# Mutating a minibinder against an actinomycete ester cyclase

The target is an ester cyclase from Actinomycetes.

Target sequence: MDPRELVHRYIEILQTGAFDQLDKILAPDVYDHVGQQSGIQWWKDILSKLADGFSDTRTTIEHVLVDGEHVAVHLTVTGRQTGRFLPQLGPVEPSGKPFSWTHIHIFRVRDGLLAEHWAVRDDIGLAKQVGALPS

Starting binder sequence: SKEEEEKKKEREELMKKSEELAEKVLEKIKKKGLYKYLKILKSDTDAALAVVKKPKIQELVLKFYYQQLKKLYKLV

Predicted starting complex, target first:
């Protein structure tokens, strides 16, 4: 699958919650450099924790840029912080506050599947918006 | 090309500015207990920059890093 198609498919799966479809786009041994963990089940577990922390989420893709076997995705997630535990920040009381949270994701594509992942995320901005850090 | 050389110099200067700001942030953060944000930000940024080669992607990641450092500096 083309790198741009893989990225769009990934975002679609996140939006619909159809996590059983991740097996079609992730390598079985997919490695996340951010979490320093591998495997599709670990990935599904992290996405479930994300769903527990936020509601009304929407993802806007700002850029998709291909670099050889890598693809970079610049995106913004909006939603409301309605859960008690945020995977990036840990225990945070539900604030009900809206947030805007910009990420850059980098994937390595191997044999038409997403095989490795890097990311930088605006966790400082998220923490400020939900009241976990001062404004 | 000449344009590419100018852009390379711009990225090098941005990296230098980021390193200087990160040192200032590190010094102040040790006093405030916010070290985890700088550590994670730096580690994730270094890993991303190590794998991307296109100047536009490197520029995107570097600008993001500098913006995050500025946000963190304001907290400390």
């Amino acid at each position: 699958m083309d790198p741009r198609e893989l990225v769009h498919r990934y975002i679609e799966i996140l939006q619909t919650g159809a996590f059983d479809q991740l097996d079609k786009i992730l390598a079985p041994d997919v490695y996340d450099h951010v979490g320093q963990q591998s495997g599709i089940q670990w990935w599904k577990d992290i996405l479930s924790k994300l769903a527990d922390g936020f509601s009304d989420t929407r993802t806007t893709i700002e850029h998709v840029l291909v670099d050889g076997e890598h693809v970079a995705v610049h995106l913004t997630v909006t939603g409301r912080q309605t859960g008690r535990f945020l995977p990036q920040l840990g225990p945070v009381e539900p604030s009900g506050k809206p947030f805007s949270w910009t990420h850059i994701h980098i994937f390595r594509v191997r044999d038409g599947l997403l095989a490795e992942h890097w990311a930088v995320r605006d966790d400082i901005g998220l923490a400020k918006q939900v009241g976990a850090l001062p404004s | 090309s000449k344009e590419e050389e100018e852009k390379k110099k711009e990225r090098e200067e941005l990296m230098k500015k980021s390193e200087e700001l990160a040192e200032k942030v590190l010094e102040k953060i040790k006093k405030k207990g916010l070290y985890k944000y700088l550590k994670i930000l730096k580690s994730d940024t270094d890993a991303a920059l190590a794998v991307v080669k296109k100047p536009k992607i490197q520029e995107l990641v570097l600008k993001f890093y500098y913006q995050q450092l500025k946000k963190l500096y304001k907290l400390v």

Every structure and outcome here is a computed prediction, untested by experiment.

## Round 1: L34F + F64Y

Should we expect L34F + F64Y to leave binding intact, or change it? Change it, for the worse. Phe34 packs against the target's Leu133, and Tyr64, in the binder's third helix, adds hydrogen bonds to the backbone of target Arg121 and Asp122. But binder Leu60 loses target Ile104, and burying a hydroxyl may cost more than its bonds repay. The starting design stays.

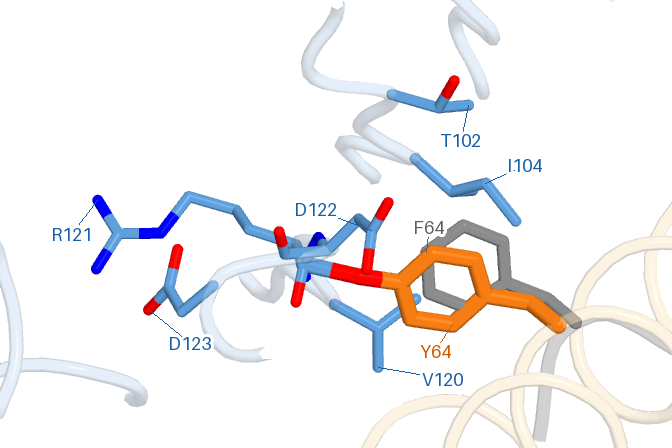
F64Y near target Ile104, Arg121 and Asp122, with the old side chain gray, the new one orange and target residues blue. Each close-up shows one of several predicted models, with close polar atoms joined by dashes; the discussion ignores those that don't recur across predictions.

## Round 2: D44K + L60F + L72Q

Will the target be bound less tightly after D44K + L60F + L72Q? Yes, less tightly, by prediction. Lys44 hydrogen-bonds to the target's Val34 backbone, Gln72 bonds to its Lys128, and Phe60 spreads beyond its His74 and Ile104 onto neighbouring strand residues. However, the binder shifts, and its Phe64 leaves target Arg121 and Asp122. The new contacts may come at the expense of overall fit.

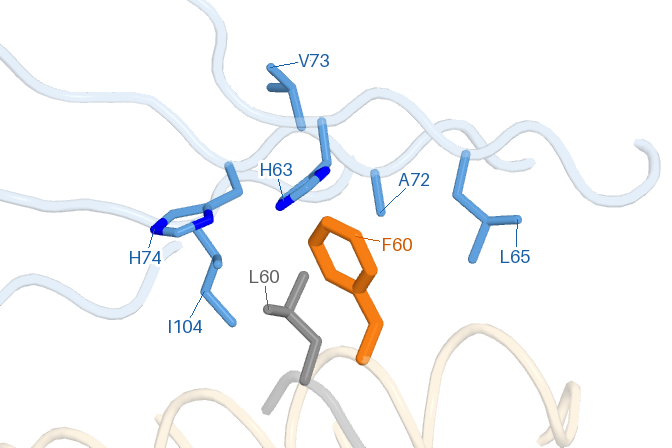
L60F among target His63, Leu65, Ala72, His74 and Ile104.

## Round 3: L34V + K54F + L72F

Up, down or flat: where does L34V + K54F + L72F send predicted binding? Sharply down. Val34 packs on target Leu133, and Phe72 keeps target Ile124. In the binder's loop, Phe54 loses the lysine's hydrogen bond to the target's Val66 backbone and sets a greasy ring beside its acidic Asp67. Binder Gln68 also loses its bond to target Asp122. These polar losses may contribute, though no mutation is isolated.

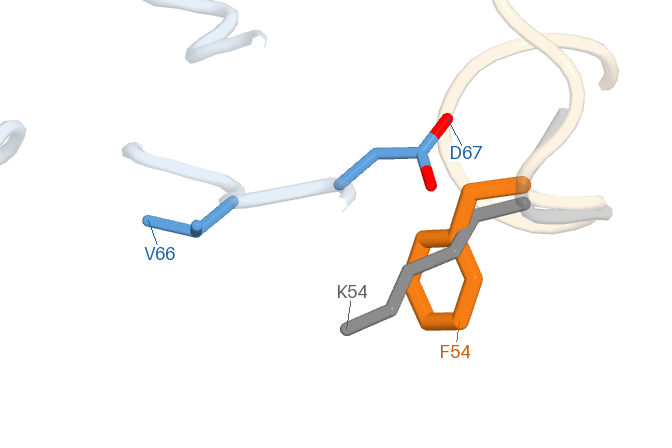
K54F beside target Val66 and Asp67.

## Round 4: Y37M + F64L

How would you characterise the effect of Y37M + F64L? Favourable: predicted binding improves. Met37, in the second helix, preserves the tyrosine's packing on target Ile124 and Leu133. Leu64 keeps target Thr102, Ile104 and Val120 but withdraws from Arg121 and Asp122, while binder Lys56 and Leu60 gain target His63. Slimmer side chains may let the helices settle better. This becomes the best design so far.

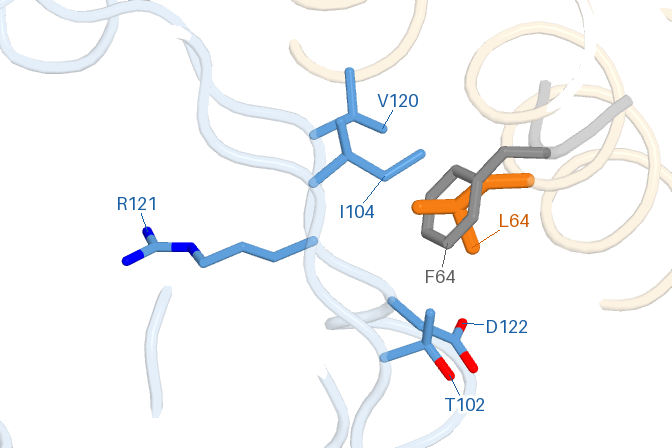
F64L against target Thr102, Ile104 and Val120.

## Round 5: G33I + Q68T

Is G33I + Q68T expected to alter binding or leave it alone? Alter it, for the better. Gly33 has no steady contact, whereas Ile33 reaches Leu89 in a target loop. Thr68 trades the glutamine's bond to the target's Arg121 backbone for one to Asp122, and also packs on Ile124. Threonine's hydroxyl and methyl plausibly suit these acidic and greasy neighbours. Both mutations are carried forward.

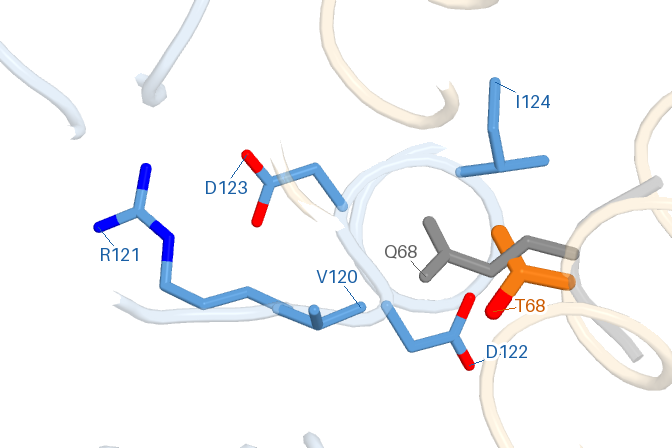
Q68T beside target Arg121, Asp122 and Ile124.

## Round 6: K36N + K54N

Does the predicted hold loosen after K36N + K54N? No, it is about equally tight. Binder position 36 only grazes target Gln88 either way. Asn54 gives up the bond to target Val66 but keeps its backbone bond to Asp67. Binder Val52 gains target Asp67 and His70, while Lys53 and Ile57 lose their contacts with that aspartate. The exchanges seem to cancel, and the round 5 design stays.

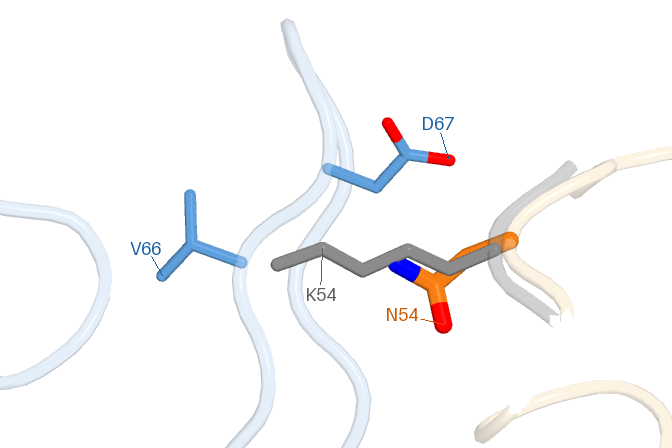
K54N next to target Val66 and Asp67.

## Round 7: K53R + K71Y

Does K53R + K71Y move modelled binding up, down or nowhere? Down. Arg53 keeps the same backbone bond to target Asp67. Tyr71 packs on target Asp122 and Gly125, but loses the lysine's salt bridge to Asp122 and backbone bond to Lys128. A neutral ring cannot supply the charge pairing, which is a likely cost.

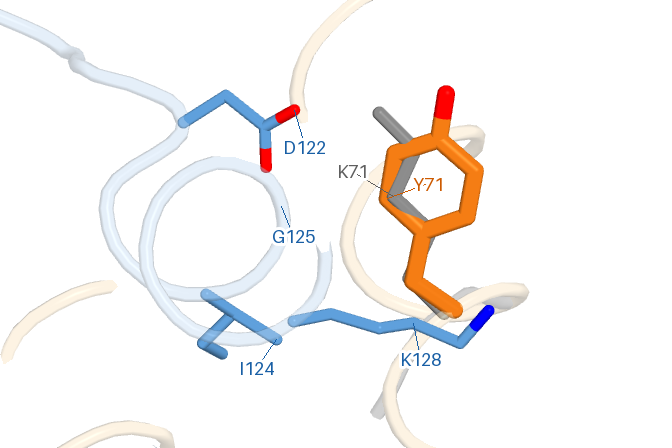
K71Y near target Asp122, Gly125 and Lys128.

## Round 8: I33M + K53R

What effect should I33M + K53R have? An unfavourable one: computed binding suffers. Met33 still packs on target Leu89, and Arg53 still bonds to target Asp67 through its backbone. The contacts do not explain the drop.

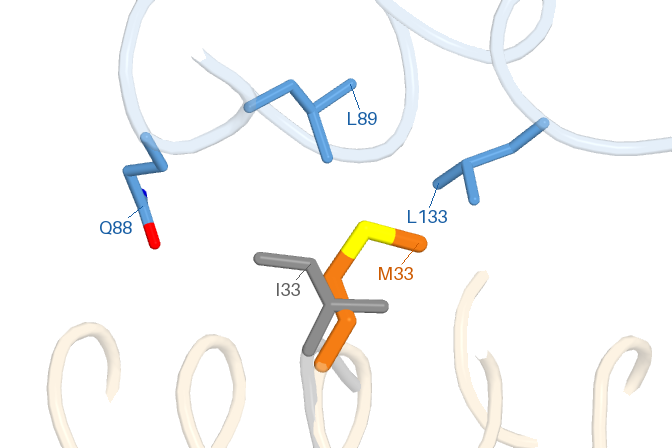
I33M near target Gln88, Leu89 and Leu133.

## Round 9: L64F + K71N

Should binding stay intact with L64F + K71N, or change? It is predicted to worsen. Phe64 reaches target Arg121 and Asp122 again, but the short, neutral Asn71 loses the salt bridge, and binder Thr68 lets go of Asp122 too. The ring may crowd that site, echoing round 4, although losing the lysine could account for the result alone.

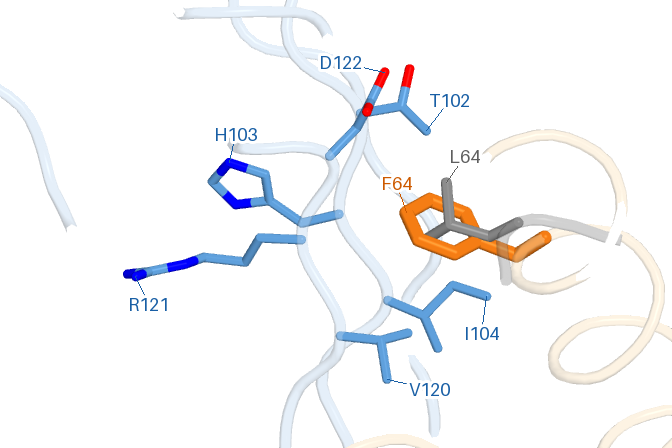
L64F among target Thr102, Ile104, Val120, Arg121 and Asp122.

## Round 10: V52L + K53N + I57H

Will V52L + K53N + I57H weaken the grip on the target? Yes, it is expected to. Leu52 adds packing on target Asp67, and the Asn53 and His57 side chains hydrogen-bond to it. Yet His57 loses the isoleucine's contact with target Ala72, and binder Lys56 leaves target Leu65. Polar bonds at this edge may be a poor exchange for nonpolar packing.

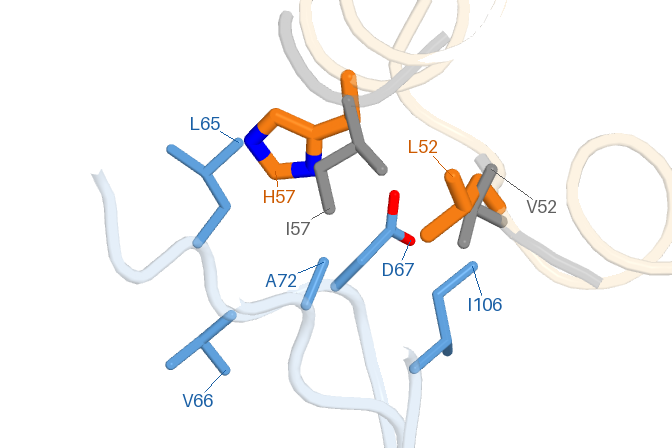
I57H and V52L near target Leu65, Asp67, Ala72 and Ile106.

## Round 11: I40A + L41H

Up, down or flat for I40A + L41H? Down, in the model. Ala40 is too short to maintain the isoleucine's packing on target Gln88. His41, like the leucine, only brushes target Val120 and Arg121. Binder Leu64 and Thr68 also lose some packing, so these second-helix residues may help support the third helix.

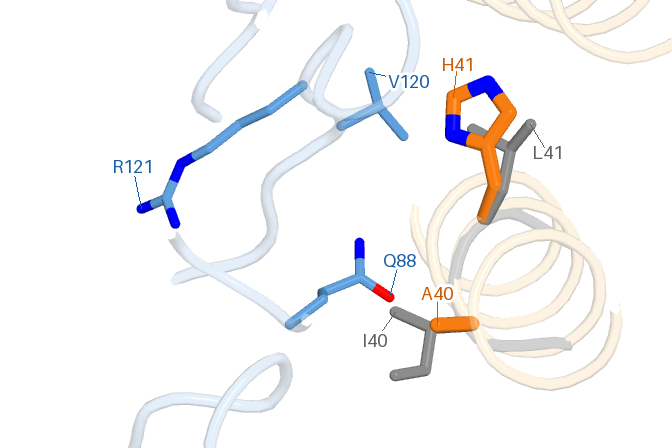
L41H and I40A near target Gln88, Val120 and Arg121.

## Round 12: T45L + K54N

How is T45L + K54N best characterised? As unfavourable to predicted binding. Leu45 makes as little contact with target Val120 as the threonine does. The loop's contacts rearrange much as in round 6, but now Asn54 also loses its backbone bond to target Asp67. Since K54N is tolerated in that round, suspicion falls on T45L, perhaps acting indirectly.

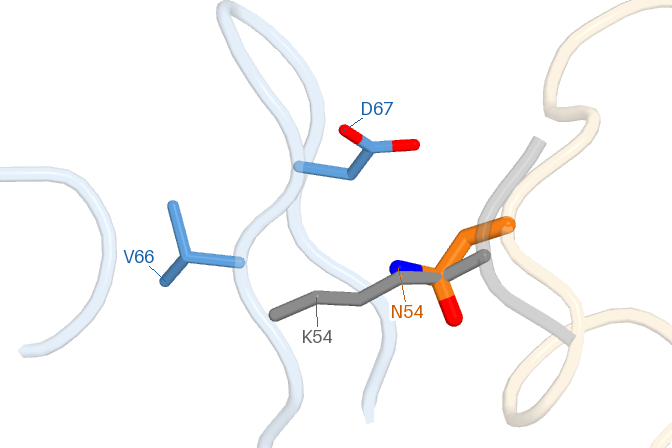
K54N alongside target Val66 and Asp67.

## Round 13: I33G + I40V + I57M

Would you expect I33G + I40V + I57M to preserve binding or change it? Change it, and much for the worse by prediction. Val40 retains target Gln88, and Met57 adds target Val66 to the isoleucine's contacts. Gly33, however, abandons target Leu89, while binder Leu34 loses target Leu133. Removing this hydrophobic hold is a plausible cause, consistent with round 5.

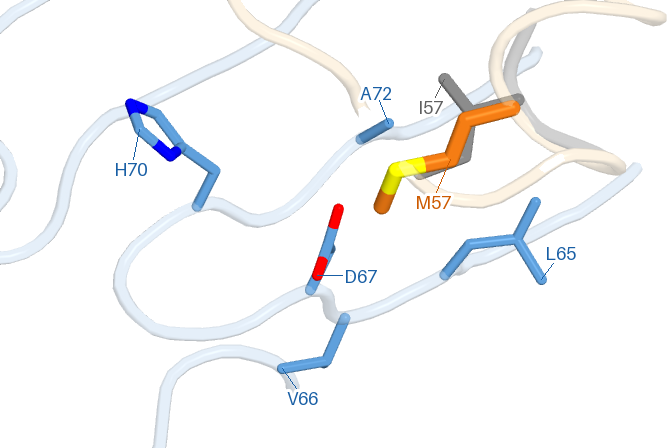
I57M among target Leu65, Val66, Asp67 and Ala72.

## Round 14: K56Q + L60F + L72E

Is the target held less tightly after K56Q + L60F + L72E? Yes, far less tightly in the prediction. Gln56 loses target His63, and Phe60 exchanges target His74 for Leu65. Glu72 forms a salt bridge with target Lys128 but gives up the leucine's packing on Ile124. An exposed charge pair probably cannot replace that nonpolar contact, though the other mutations may share the blame.

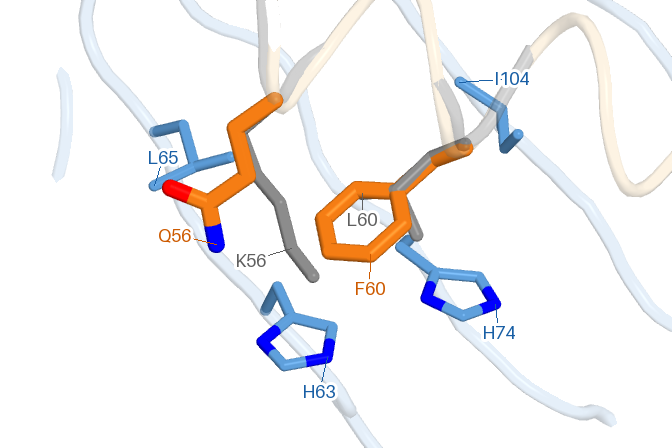
L60F and K56Q near target His63, Leu65 and His74.

## Round 15: K32P + K54N + I57V

Does computed binding go up, go down or stay flat with K32P + K54N + I57V? Up. Pro32, like the lysine, has no steady target contact. Val57 keeps target Leu65 and Ala72 while releasing Asp67, and Asn54 keeps its backbone bond to that aspartate. Binder Val52 gains target Asp67 and His70, as it does in round 6 without benefit. The gain may therefore come from valine's compact fit or proline's stiffening of the backbone. This is now the best design so far.

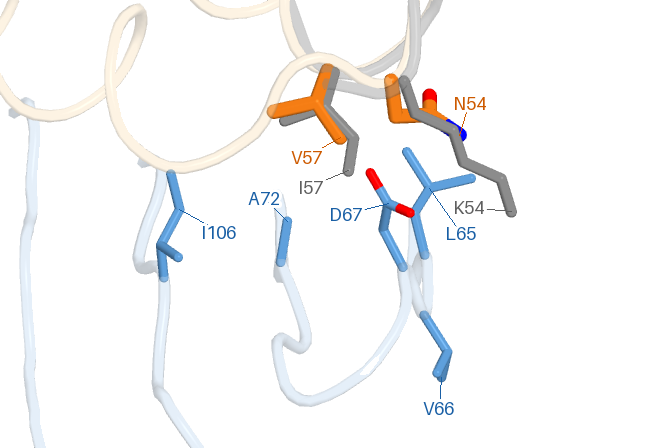
I57V and K54N near target Leu65, Asp67 and Ala72.

## Round 16: I33L + V51F + K71A

What is the predicted effect of I33L + V51F + K71A? Unfavourable: binding weakens. Leu33 retains target Leu89. The bulky Phe51 keeps target Trp118 and reaches its His33, but leaves the valine's other partners, His70 and Ile106. Ala71 forfeits the salt bridge to target Asp122. Either loss could explain the decline.

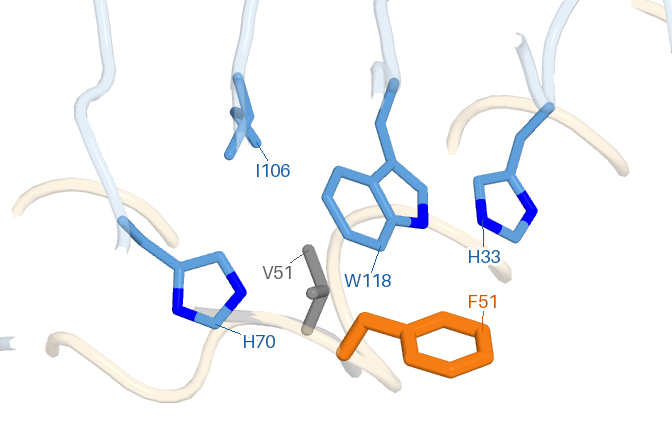
V51F among target His33, His70, Ile106 and Trp118.

## What this target wants from a binder

The best design overall comes from round 15. It carries K32P + G33I + Y37M + K54N + I57V + F64L + Q68T and is predicted to bind far better than the start, with a confidently modelled interface.

Final binder sequence: SKEEEEKKKEREELMKKSEELAEKVLEKIKKPILYKMLKILKSDTDAALAVVKNPKVQELVLKLYYQTLKKLYKLV

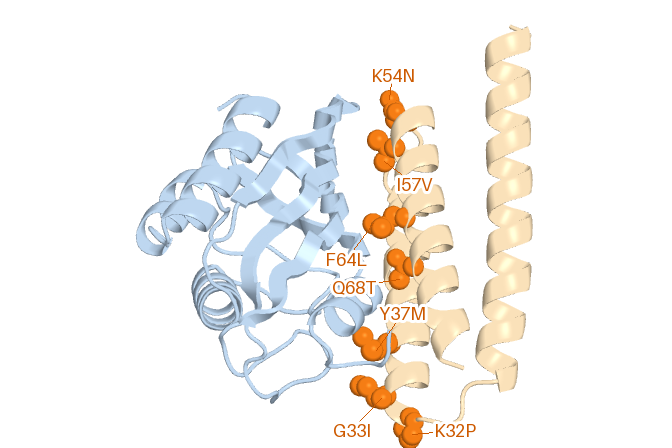
The final complex, with the target pale blue, the binder pale orange and side chains that differ from the start as orange spheres.

Because mutations come in groups, the lessons for single positions are inferences. Against the target's strands, the predictions favour modest aliphatic side chains. Binder Val51 and Val52 cover target His70 and Ile106, Val57 meets Leu65 and Ala72, and Leu60 meets His63 and His74. Binder Val61 and Leu64 share target Ile104, with Leu64 also reaching Thr102 and Val120.

Further along, they favour hydrophobic cover: binder Ile33 on target Leu89, Met37 and Ile40 on Gln88, Met37 and Leu72 on Ile124, and Leu34 and Leu75 on Leu133.

The favoured polar contacts centre on the target's aspartates. Asp122 takes a hydrogen bond from binder Thr68 and a salt bridge from Lys71, while Asp67 bonds to the backbone at binder position 54.

The predictions discourage aromatic rings at binder positions 51, 54, 60 and 64, and every variant replacing Ile33, Lys71 or Leu72 fares worse. They also caution against adding hydrogen bonds or salt bridges at the expense of existing hydrophobic packing.